# Redesigning a nanobody against thioredoxin

The target was thioredoxin from Candidatus Berkelbacteria: MNENIELLDFYAEWCGPCQMMKPIIEELEKEIGDKVKITKVNVDENQNLASEYEVMSLPTFIIKKDKQIVDKISGEISKSELMKKLV

The starting nanobody, numbered sequentially along the chain: EVQLVESGGGLVQAGGFLRLSCELRGSTLSGYSVAWFRQAPGKEREFVAGMASGTKYAEFVKGRFTISRDNAKSTVYLQMSSLKPEDTAIYFCARFRRNGYFTLPRAADYWGRGTQVTVSS

Predicted starting complex, target first:
């Protein structure tokens, strides 16, 4: 079957660009949430996890396939570009 | 070329207040995140307050300090009130790139040299 695909979305409440990405991530969840595990990580509540993935700016998107990191995207990204990396 | 210059520190009695300023020289402030950190003798540098599109304060600071900025003057402020002896430290301002994770010291682009705040009992 398909490989296990995860998207980690690192964000903070004080991050404006993160808020702009929120509706995009919600649309992705509705379209492909049954095929991609999307995990939203508030860095202020999960500082150890943010450190583990070396998150230095927000938003940061980590794409994992079969538990291996295959992409790390810093900053805003369009829905179509992000979709291409997930499917 | 980019410099951050802190000022406004000094000696103050407990319960008093100070306003710290951090002037950014050699660059505009607009589009950058900024934060204040502090370091007491023998302790690690710790986050105090930060500002990007929104603001964040350390738990120990809530209600007593206010961060603000004046982009036209390229200056960041920290208004400190109800000061306690535990607030004694060197206060540093830091600039982060746009969207920088400003509670993390390693993410800072530039640091000021710091200004001393001493709160006597």
């Amino acid at each position: 079957m398909n490989e296990n695909i995860e998207l980690l979305d690192f964000y903070a409440e004080w991050c404006g660009p993160c808020q702009m990405m929120k509706p995009i991530i919600e649309e992705l969840e509705k379209e492909i949430g049954d095929k991609v595990k999307i995990t939203k990580v508030n860095v202020d509540e999960n500082q150890n996890l943010a450190s583990e993935y070396e998150v230095m700016s927000l938003p940061t998107f980590i794409i994992k396939k079969d538990k291996q990191i295959v992409d790390k995207i810093s900053g805003e990204i369009s829905k179509s570009e992000l979709m291409k990396k997930l499917v | 070329e980019v410099q951050l210059v802190e000022s406004g520190g000094g000696l103050v009695q407990a319960g008093g207040f100070l306003r710290l300023s951090c002037e950014l020289r050699g660059s505009t402030l607009s589009g950058y995140s900024v934060a204040w950190f502090r370091q007491a003798p023998g302790k690690e540098r710790e986050f105090v307050a930060g500002m990007a599109s929104g603001t964040k304060y350390a738990e120990f600071v809530k209600g007593r300090f206010t961060i603000s900025r004046d982009n036209a003057k390229s200056t960041v402020y920290l208004q400190m009130s109800s000061l306690k002896p535990e607030d004694t430290a060197i206060y540093f301002c830091a600039r982060f790139r746009r969207n920088g994770y400003f509670t993390l010291p390693r993410a800072a682009d530039y640091w000021g040299r710091g200004t001393q705040v001493t709160v006597s009992s």

All structures and binding effects here are computed estimates that only experiments could confirm.

## Trial 1: Gly54Leu/Phe102Met

Let's begin with the binder's Gly54 in CDR2 and Phe102 in CDR3, whose contacts were unknown because the starting design could not be placed reliably. Gly54Leu/Phe102Met outperformed it in predicted binding and became the best design so far.

Both new side chains packed against the target's Trp14, and Leu54 formed a backbone-to-backbone hydrogen bond with it. Covering an exposed indole with nonpolar groups probably helped, though neither substitution can take sole credit.

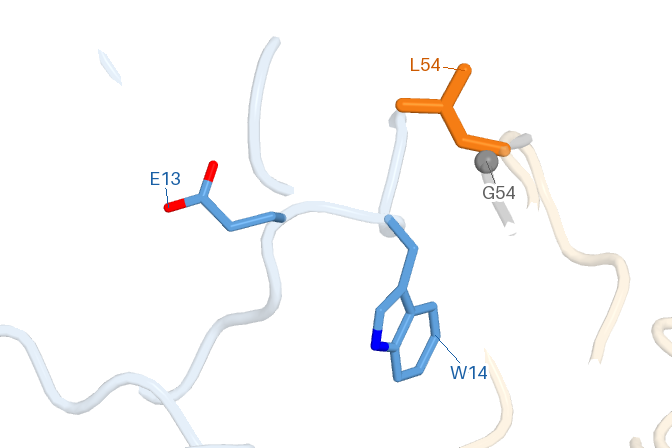
Gly54Leu beside the target's Glu13 and Trp14, with old side chains gray, new ones orange and target residues blue. Each close-up shows one of several predicted models, with close polar atoms joined by dashes; the text goes by what most predictions agree on, which may be fewer bonds.

## Trial 2: Leu104Gln

The binder's Leu104, in CDR3, only grazed the target's Val55 and Met56. Leu104Gln seemed, in the model, to bind far less strongly than the best design so far.

No dependable pose remained. Such light contacts hardly explain this, though a polar amide may have suited those nonpolar neighbors poorly.

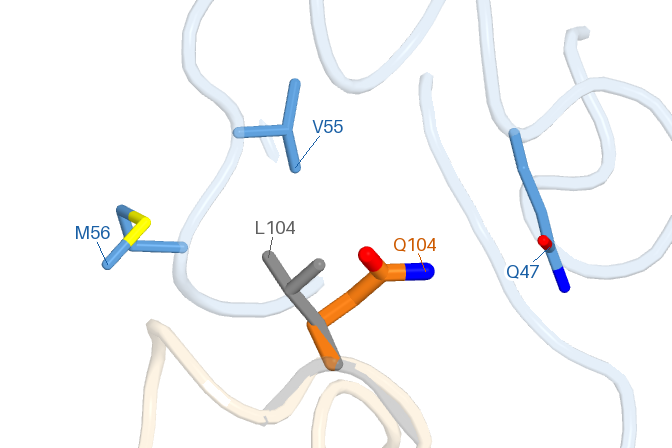
Leu104Gln, overlaid on the earlier pose, near the target's Gln47, Val55 and Met56.

## Trial 3: Asn99Gln/Tyr101Arg

In CDR3, Asn99 rested on the target's Pro17 and made a backbone hydrogen bond with Leu58. The binder's Tyr101 lay against the target's Trp14, Val43, Ala50, Val55 and Met56, bonding to Met56 backbone to backbone. From what the model said, Asn99Gln/Tyr101Arg likely diminished binding greatly.

The complex became uncertain. I suspect the charged arginine in that hydrophobic pocket, but the glutamine may have contributed.

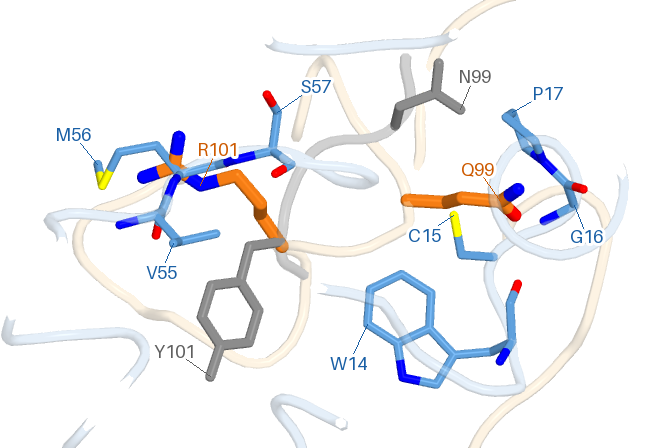
Tyr101Arg and Asn99Gln, overlaid on the earlier pose, with target residues including Trp14, Pro17 and Met56.

## Trial 4: Leu54Asp/Leu104Tyr/Ala107Tyr

Here the binder's Leu54 covered the target's Trp14, Leu104 skimmed Val55 and Met56, and Ala107, in CDR3, sat against Met56. All told, Leu54Asp/Leu104Tyr/Ala107Tyr was predicted to bind much more weakly.

It had no clear placement. Aspartate is a poor cover for an indole, and the tyrosines may have crowded the interface.

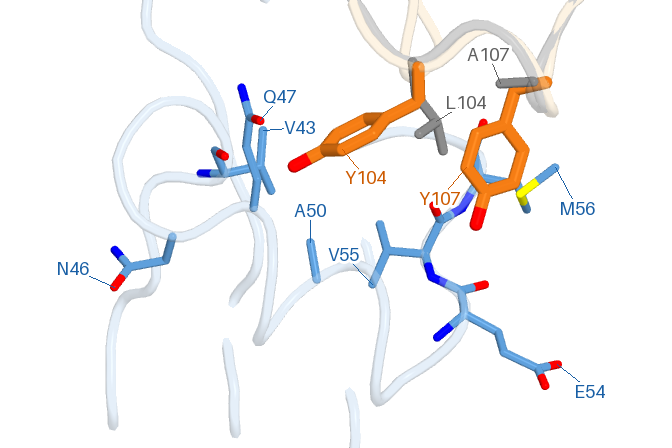
Ala107Tyr and Leu104Tyr, overlaid on the earlier pose, with target residues including Gln47, Val55 and Met56.

## Trial 5: Tyr101Phe/Thr103Pro/Ala107Gln

The binder's Tyr101 filled its pocket, Thr103 brushed the target's Trp14 and Asp44, and Ala107 met Met56. The modelled binding of Tyr101Phe/Thr103Pro/Ala107Gln fell far below the best design so far.

The pose was unresolved. Two lost hydroxyls, a backbone constrained by proline and extra bulk at 107 were all possible causes.

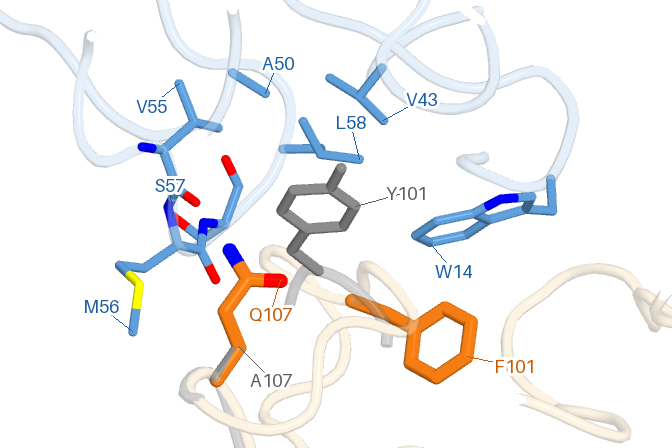
Tyr101Phe and Ala107Gln, overlaid on the earlier pose, with target residues including Val43, Val55 and Met56.

## Trial 6: Leu54Gly/Gly100Asn/Arg106Asp

The binder's Leu54 lay on the target's Trp14. In CDR3, Gly100 lightly touched the target's Trp14, Met56 and Ser57, while Arg106 leaned on Met56. It seemed that Leu54Gly/Gly100Asn/Arg106Asp would bind far less strongly.

The model could not settle on a complex. Removing leucine's packing, adding a side chain at 100 or reversing the charge at 106 could each have mattered.

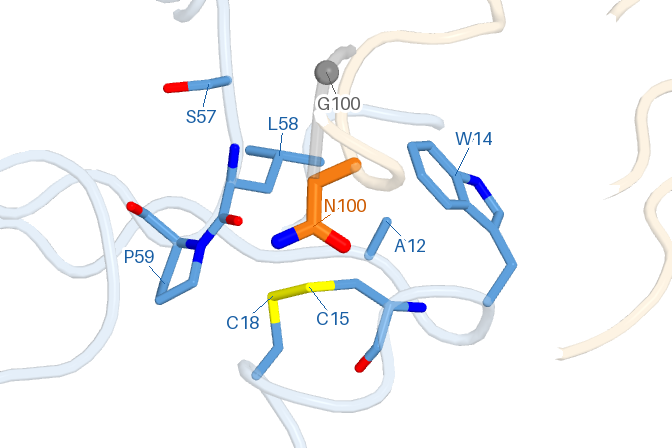
Gly100Asn, overlaid on the earlier pose, with target residues including Trp14, Cys15 and Ser57.

## Trial 7: Leu54Glu/Ala107Arg

The binder's Leu54 and Ala107 made nonpolar contacts with the target's Trp14 and Met56, respectively. According to the model, Leu54Glu/Ala107Arg likely cut binding sharply.

No convincing pose emerged, perhaps because charged groups are costly to bury against hydrophobic side chains.

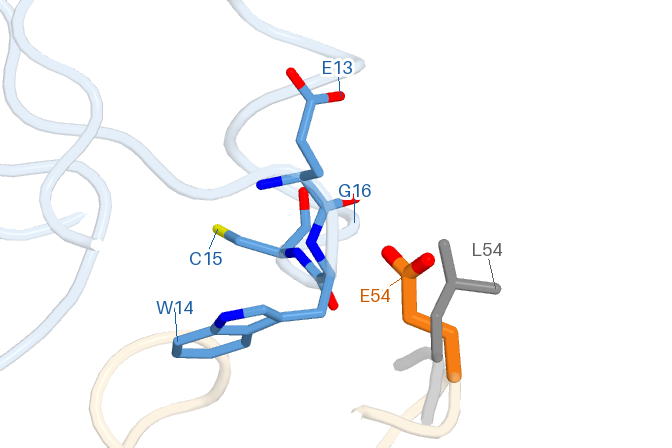
Leu54Glu, overlaid on the earlier pose, beside the target's Glu13, Trp14, Cys15 and Gly16.

## Trial 8: Tyr101Lys

Now consider the binder's Tyr101 alone, nestled among the target's Trp14, Val43, Ala50, Val55 and Met56. All told, Tyr101Lys was expected to bind much more weakly.

Its placement was unreliable. A flexible, charged chain presumably could not replace a broad ring in this pocket.

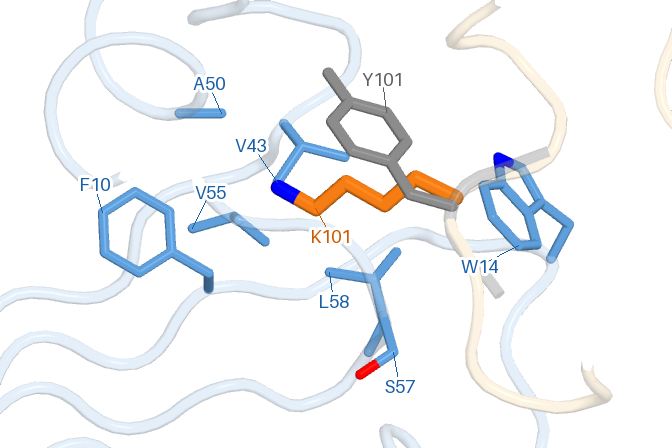
Tyr101Lys, overlaid on the earlier pose, with target residues including Trp14, Val43 and Val55.

## Trial 9: Pro105Ala

The binder's Pro105, in CDR3, had no persistent contact with the target. Pro105Ala outperformed the best design so far in predicted binding and was carried forward.

Alanine made no lasting contact either, but look at its neighbors. Thr103 now packed against the target's Trp14, and Arg106 hydrogen-bonded to the target's Ser51, although the binder's Lys56 lost its salt bridge to Asp44. Removing proline's constraint may have let the loop settle better.

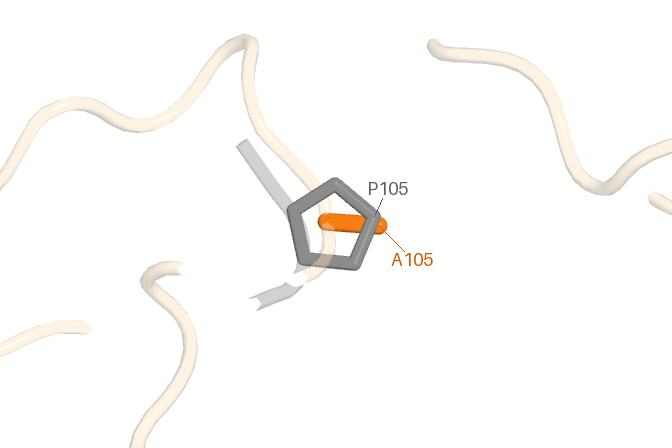
Pro105Ala, with no target residue close enough to be drawn.

## Trial 10: Asn99Gly/Tyr101Phe/Met102Tyr

The binder's Asn99 paired with the backbone of the target's Leu58, and Met102 covered Trp14. Tyr101, in its pocket, now also hydrogen-bonded to the target's Val43 backbone. Asn99Gly/Tyr101Phe/Met102Tyr appeared, in the model, to bind far less strongly.

The pose became doubtful. Phenylalanine lacks the hydroxyl that probably reached Val43, but a looser backbone at 99 or a bulkier ring at 102 might also have been responsible.

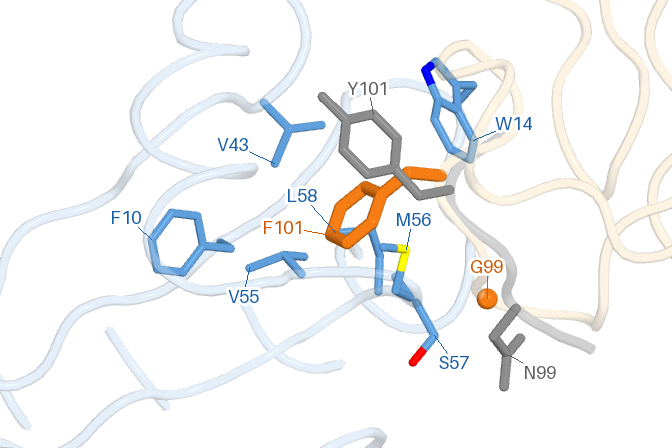
Tyr101Phe and Asn99Gly, overlaid on the earlier pose, with target residues including Val43, Met56 and Leu58.

## Trial 11: Thr103Asn

The binder's Thr103 packed against the target's Trp14 and hydrogen-bonded to Asp44. From what the model said, Thr103Asn likely weakened binding severely.

No trustworthy complex remained. Threonine offers a methyl for packing and a hydroxyl for bonding, and asparagine probably could not do both jobs.

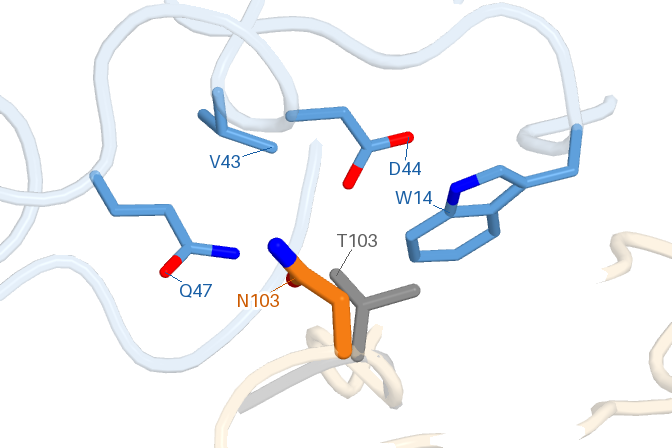
Thr103Asn, overlaid on the earlier pose, near the target's Trp14, Val43, Asp44 and Gln47.

## Trial 12: Leu54Met/Gly100Tyr

The binder's Leu54 held the target's Trp14, while Gly100 just reached Trp14, Met56 and Ser57. Overall, Leu54Met/Gly100Tyr was computed to bind much more weakly.

It could not be positioned with confidence. Methionine kept position 54 nonpolar, so crowding by the tyrosine is my likelier explanation, though it was not tested separately.

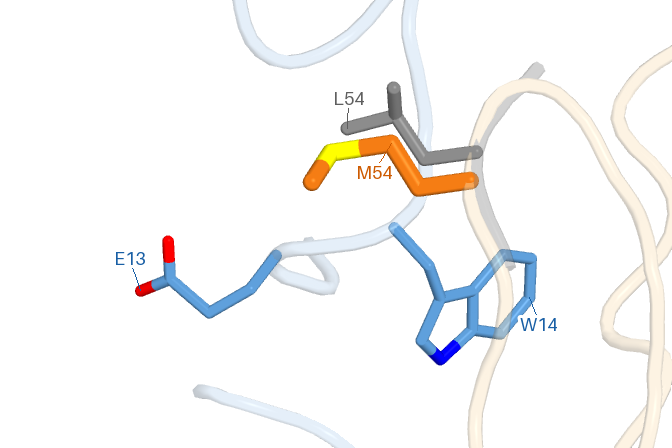
Leu54Met beside the target's Glu13 and Trp14.

## Trial 13: Arg98Lys

The binder's Arg98, in CDR3, made only glancing contact with the target's Ser57. The predicted binding of Arg98Lys paralleled the best design so far, which stayed unchanged.

Lysine kept both the charge and the faint contact, so the interface probably needed nothing specific to arginine here.

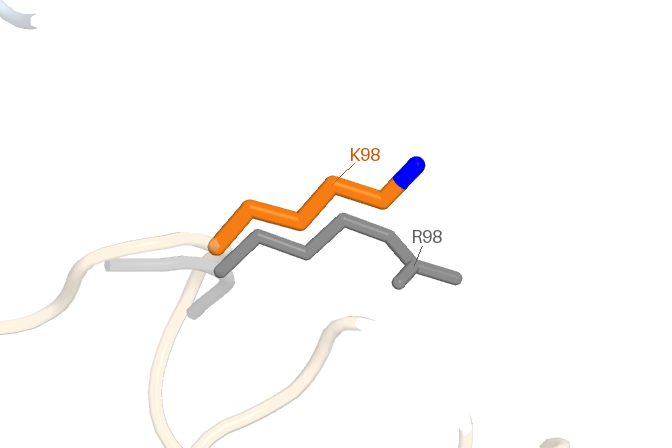
Arg98Lys, with no target residue near enough to be drawn.

## Trial 14: Arg97Asp

Next door, the binder's Arg97 brushed the target's Met56 and Ser57. Arg97Asp seemed, in the model, to bind about as strongly as the best design so far, and was not kept.

Aspartate had no stable target contact, while the binder's Lys56 regained its salt bridge with the target's Asp44. Either the lost contacts mattered little or that bridge compensated.

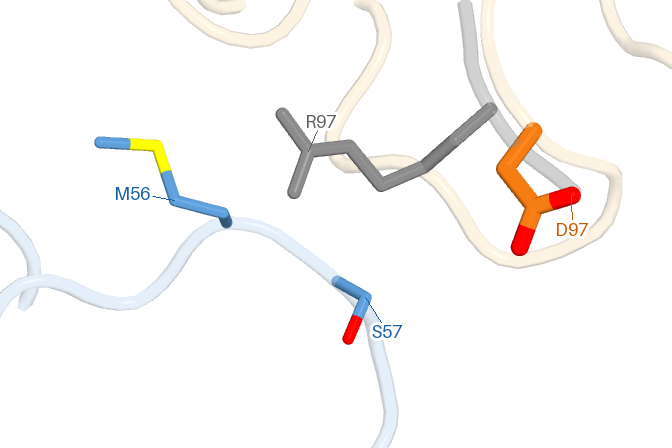
Arg97Asp near the target's Met56 and Ser57.

## Trial 15: Tyr101Asn

The binder's Tyr101 packed against the target's Val43, Ala50, Val55 and Met56, with hydrogen bonds to the Val43 and Met56 backbones. By the model's account, Tyr101Asn likely diminished binding greatly.

The pose was again uncertain. A short amide probably left the pocket underfilled, which, together with the lysine result, suggested that the ring mattered.

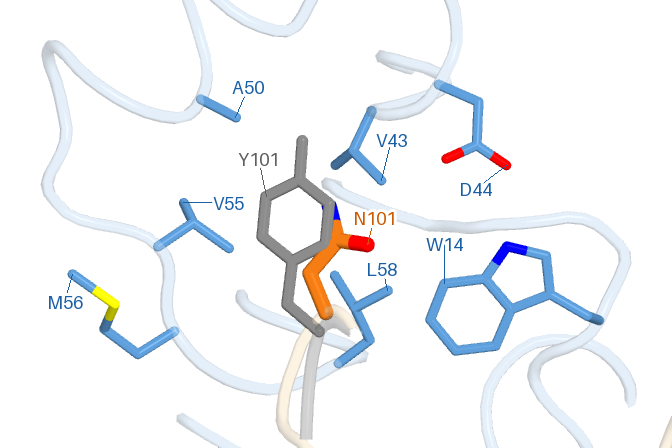
Tyr101Asn, overlaid on the earlier pose, with target residues including Val43, Ala50 and Met56.

## Trial 16: Ser30Asp/Arg98Lys/Leu104Ala

The binder's Ser30, in CDR1, had no regular target contact, Arg98 skimmed the target's Ser57, and Leu104 grazed Val55 and Met56. All told, Ser30Asp/Arg98Lys/Leu104Ala was predicted to bind far more strongly, and was kept.

Asp30 and Ala104 made no sustained contact, and Lys98 still skimmed Ser57. However, the binder's Arg97 now packed against the target's Met56. Arg106 traded its hydrogen bond with Ser51 for packing there and a bond to the Ala50 backbone.

Arg98Lys alone had been neutral, pointing to the other substitutions or the combination. Perhaps a smaller, still nonpolar residue at 104 let the loop sit closer. The contacts offered no explanation for a role of Asp30.

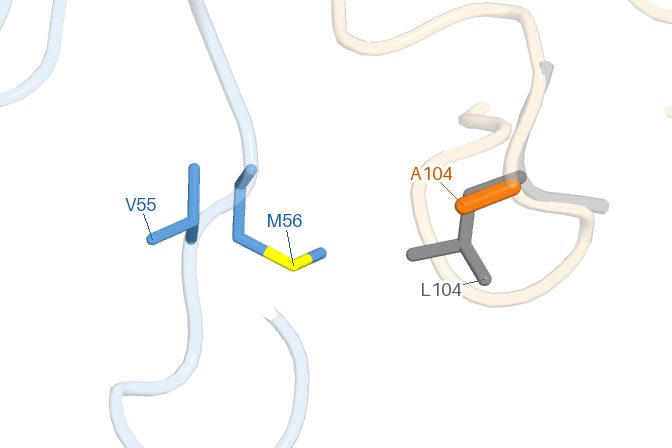
Leu104Ala near the target's Val55 and Met56.

## What this target wants from a binder

The best design overall carried Ser30Asp/Gly54Leu/Arg98Lys/Phe102Met/Leu104Ala/Pro105Ala, with a confidently modelled interface and far better predicted binding than the start.

Its sequence was: EVQLVESGGGLVQAGGFLRLSCELRGSTLDGYSVAWFRQAPGKEREFVAGMASLTKYAEFVKGRFTISRDNAKSTVYLQMSSLKPEDTAIYFCARFRKNGYMTAARAADYWGRGTQVTVSS

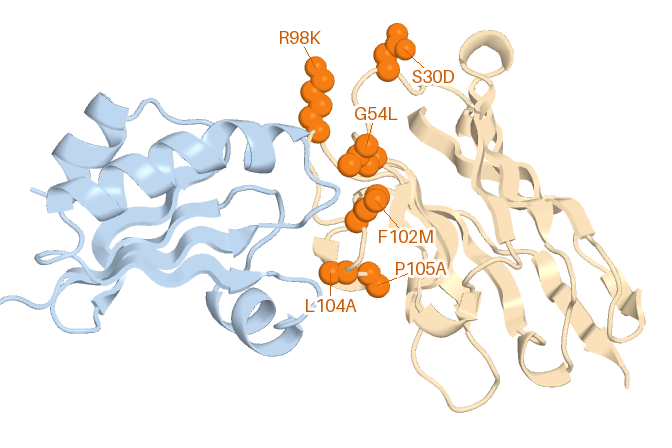
The final complex, with the target pale blue, the binder pale orange and side chains that differ from the start as orange spheres.

So what did the predictions favor? First, tyrosine at binder position 101, with its ring among the target's Val43, Ala50, Val55, Met56 and Leu58. Second, nonpolar cover for the target's Trp14, supplied by Ala52, Leu54, Met102, Thr103 and the chain of Lys56.

Polar contacts completed the interface. The binder's Thr103 and Lys56 engaged the target's Asp44, while Ser53, Leu54, Asn99, Tyr101 and Arg106 hydrogen-bonded to the target's backbone. Within CDR3, the predictions favored alanine at 105 and were consistent with small residues at 100, 104 and 107, whereas 97 and 98 tolerated the substitutions tried.

They argued against lysine or asparagine at 101, asparagine at 103 and glutamine at 104. Less certainly, because these came only in combinations, they also disfavored acidic residues at 54 and added bulk at 100 or 107.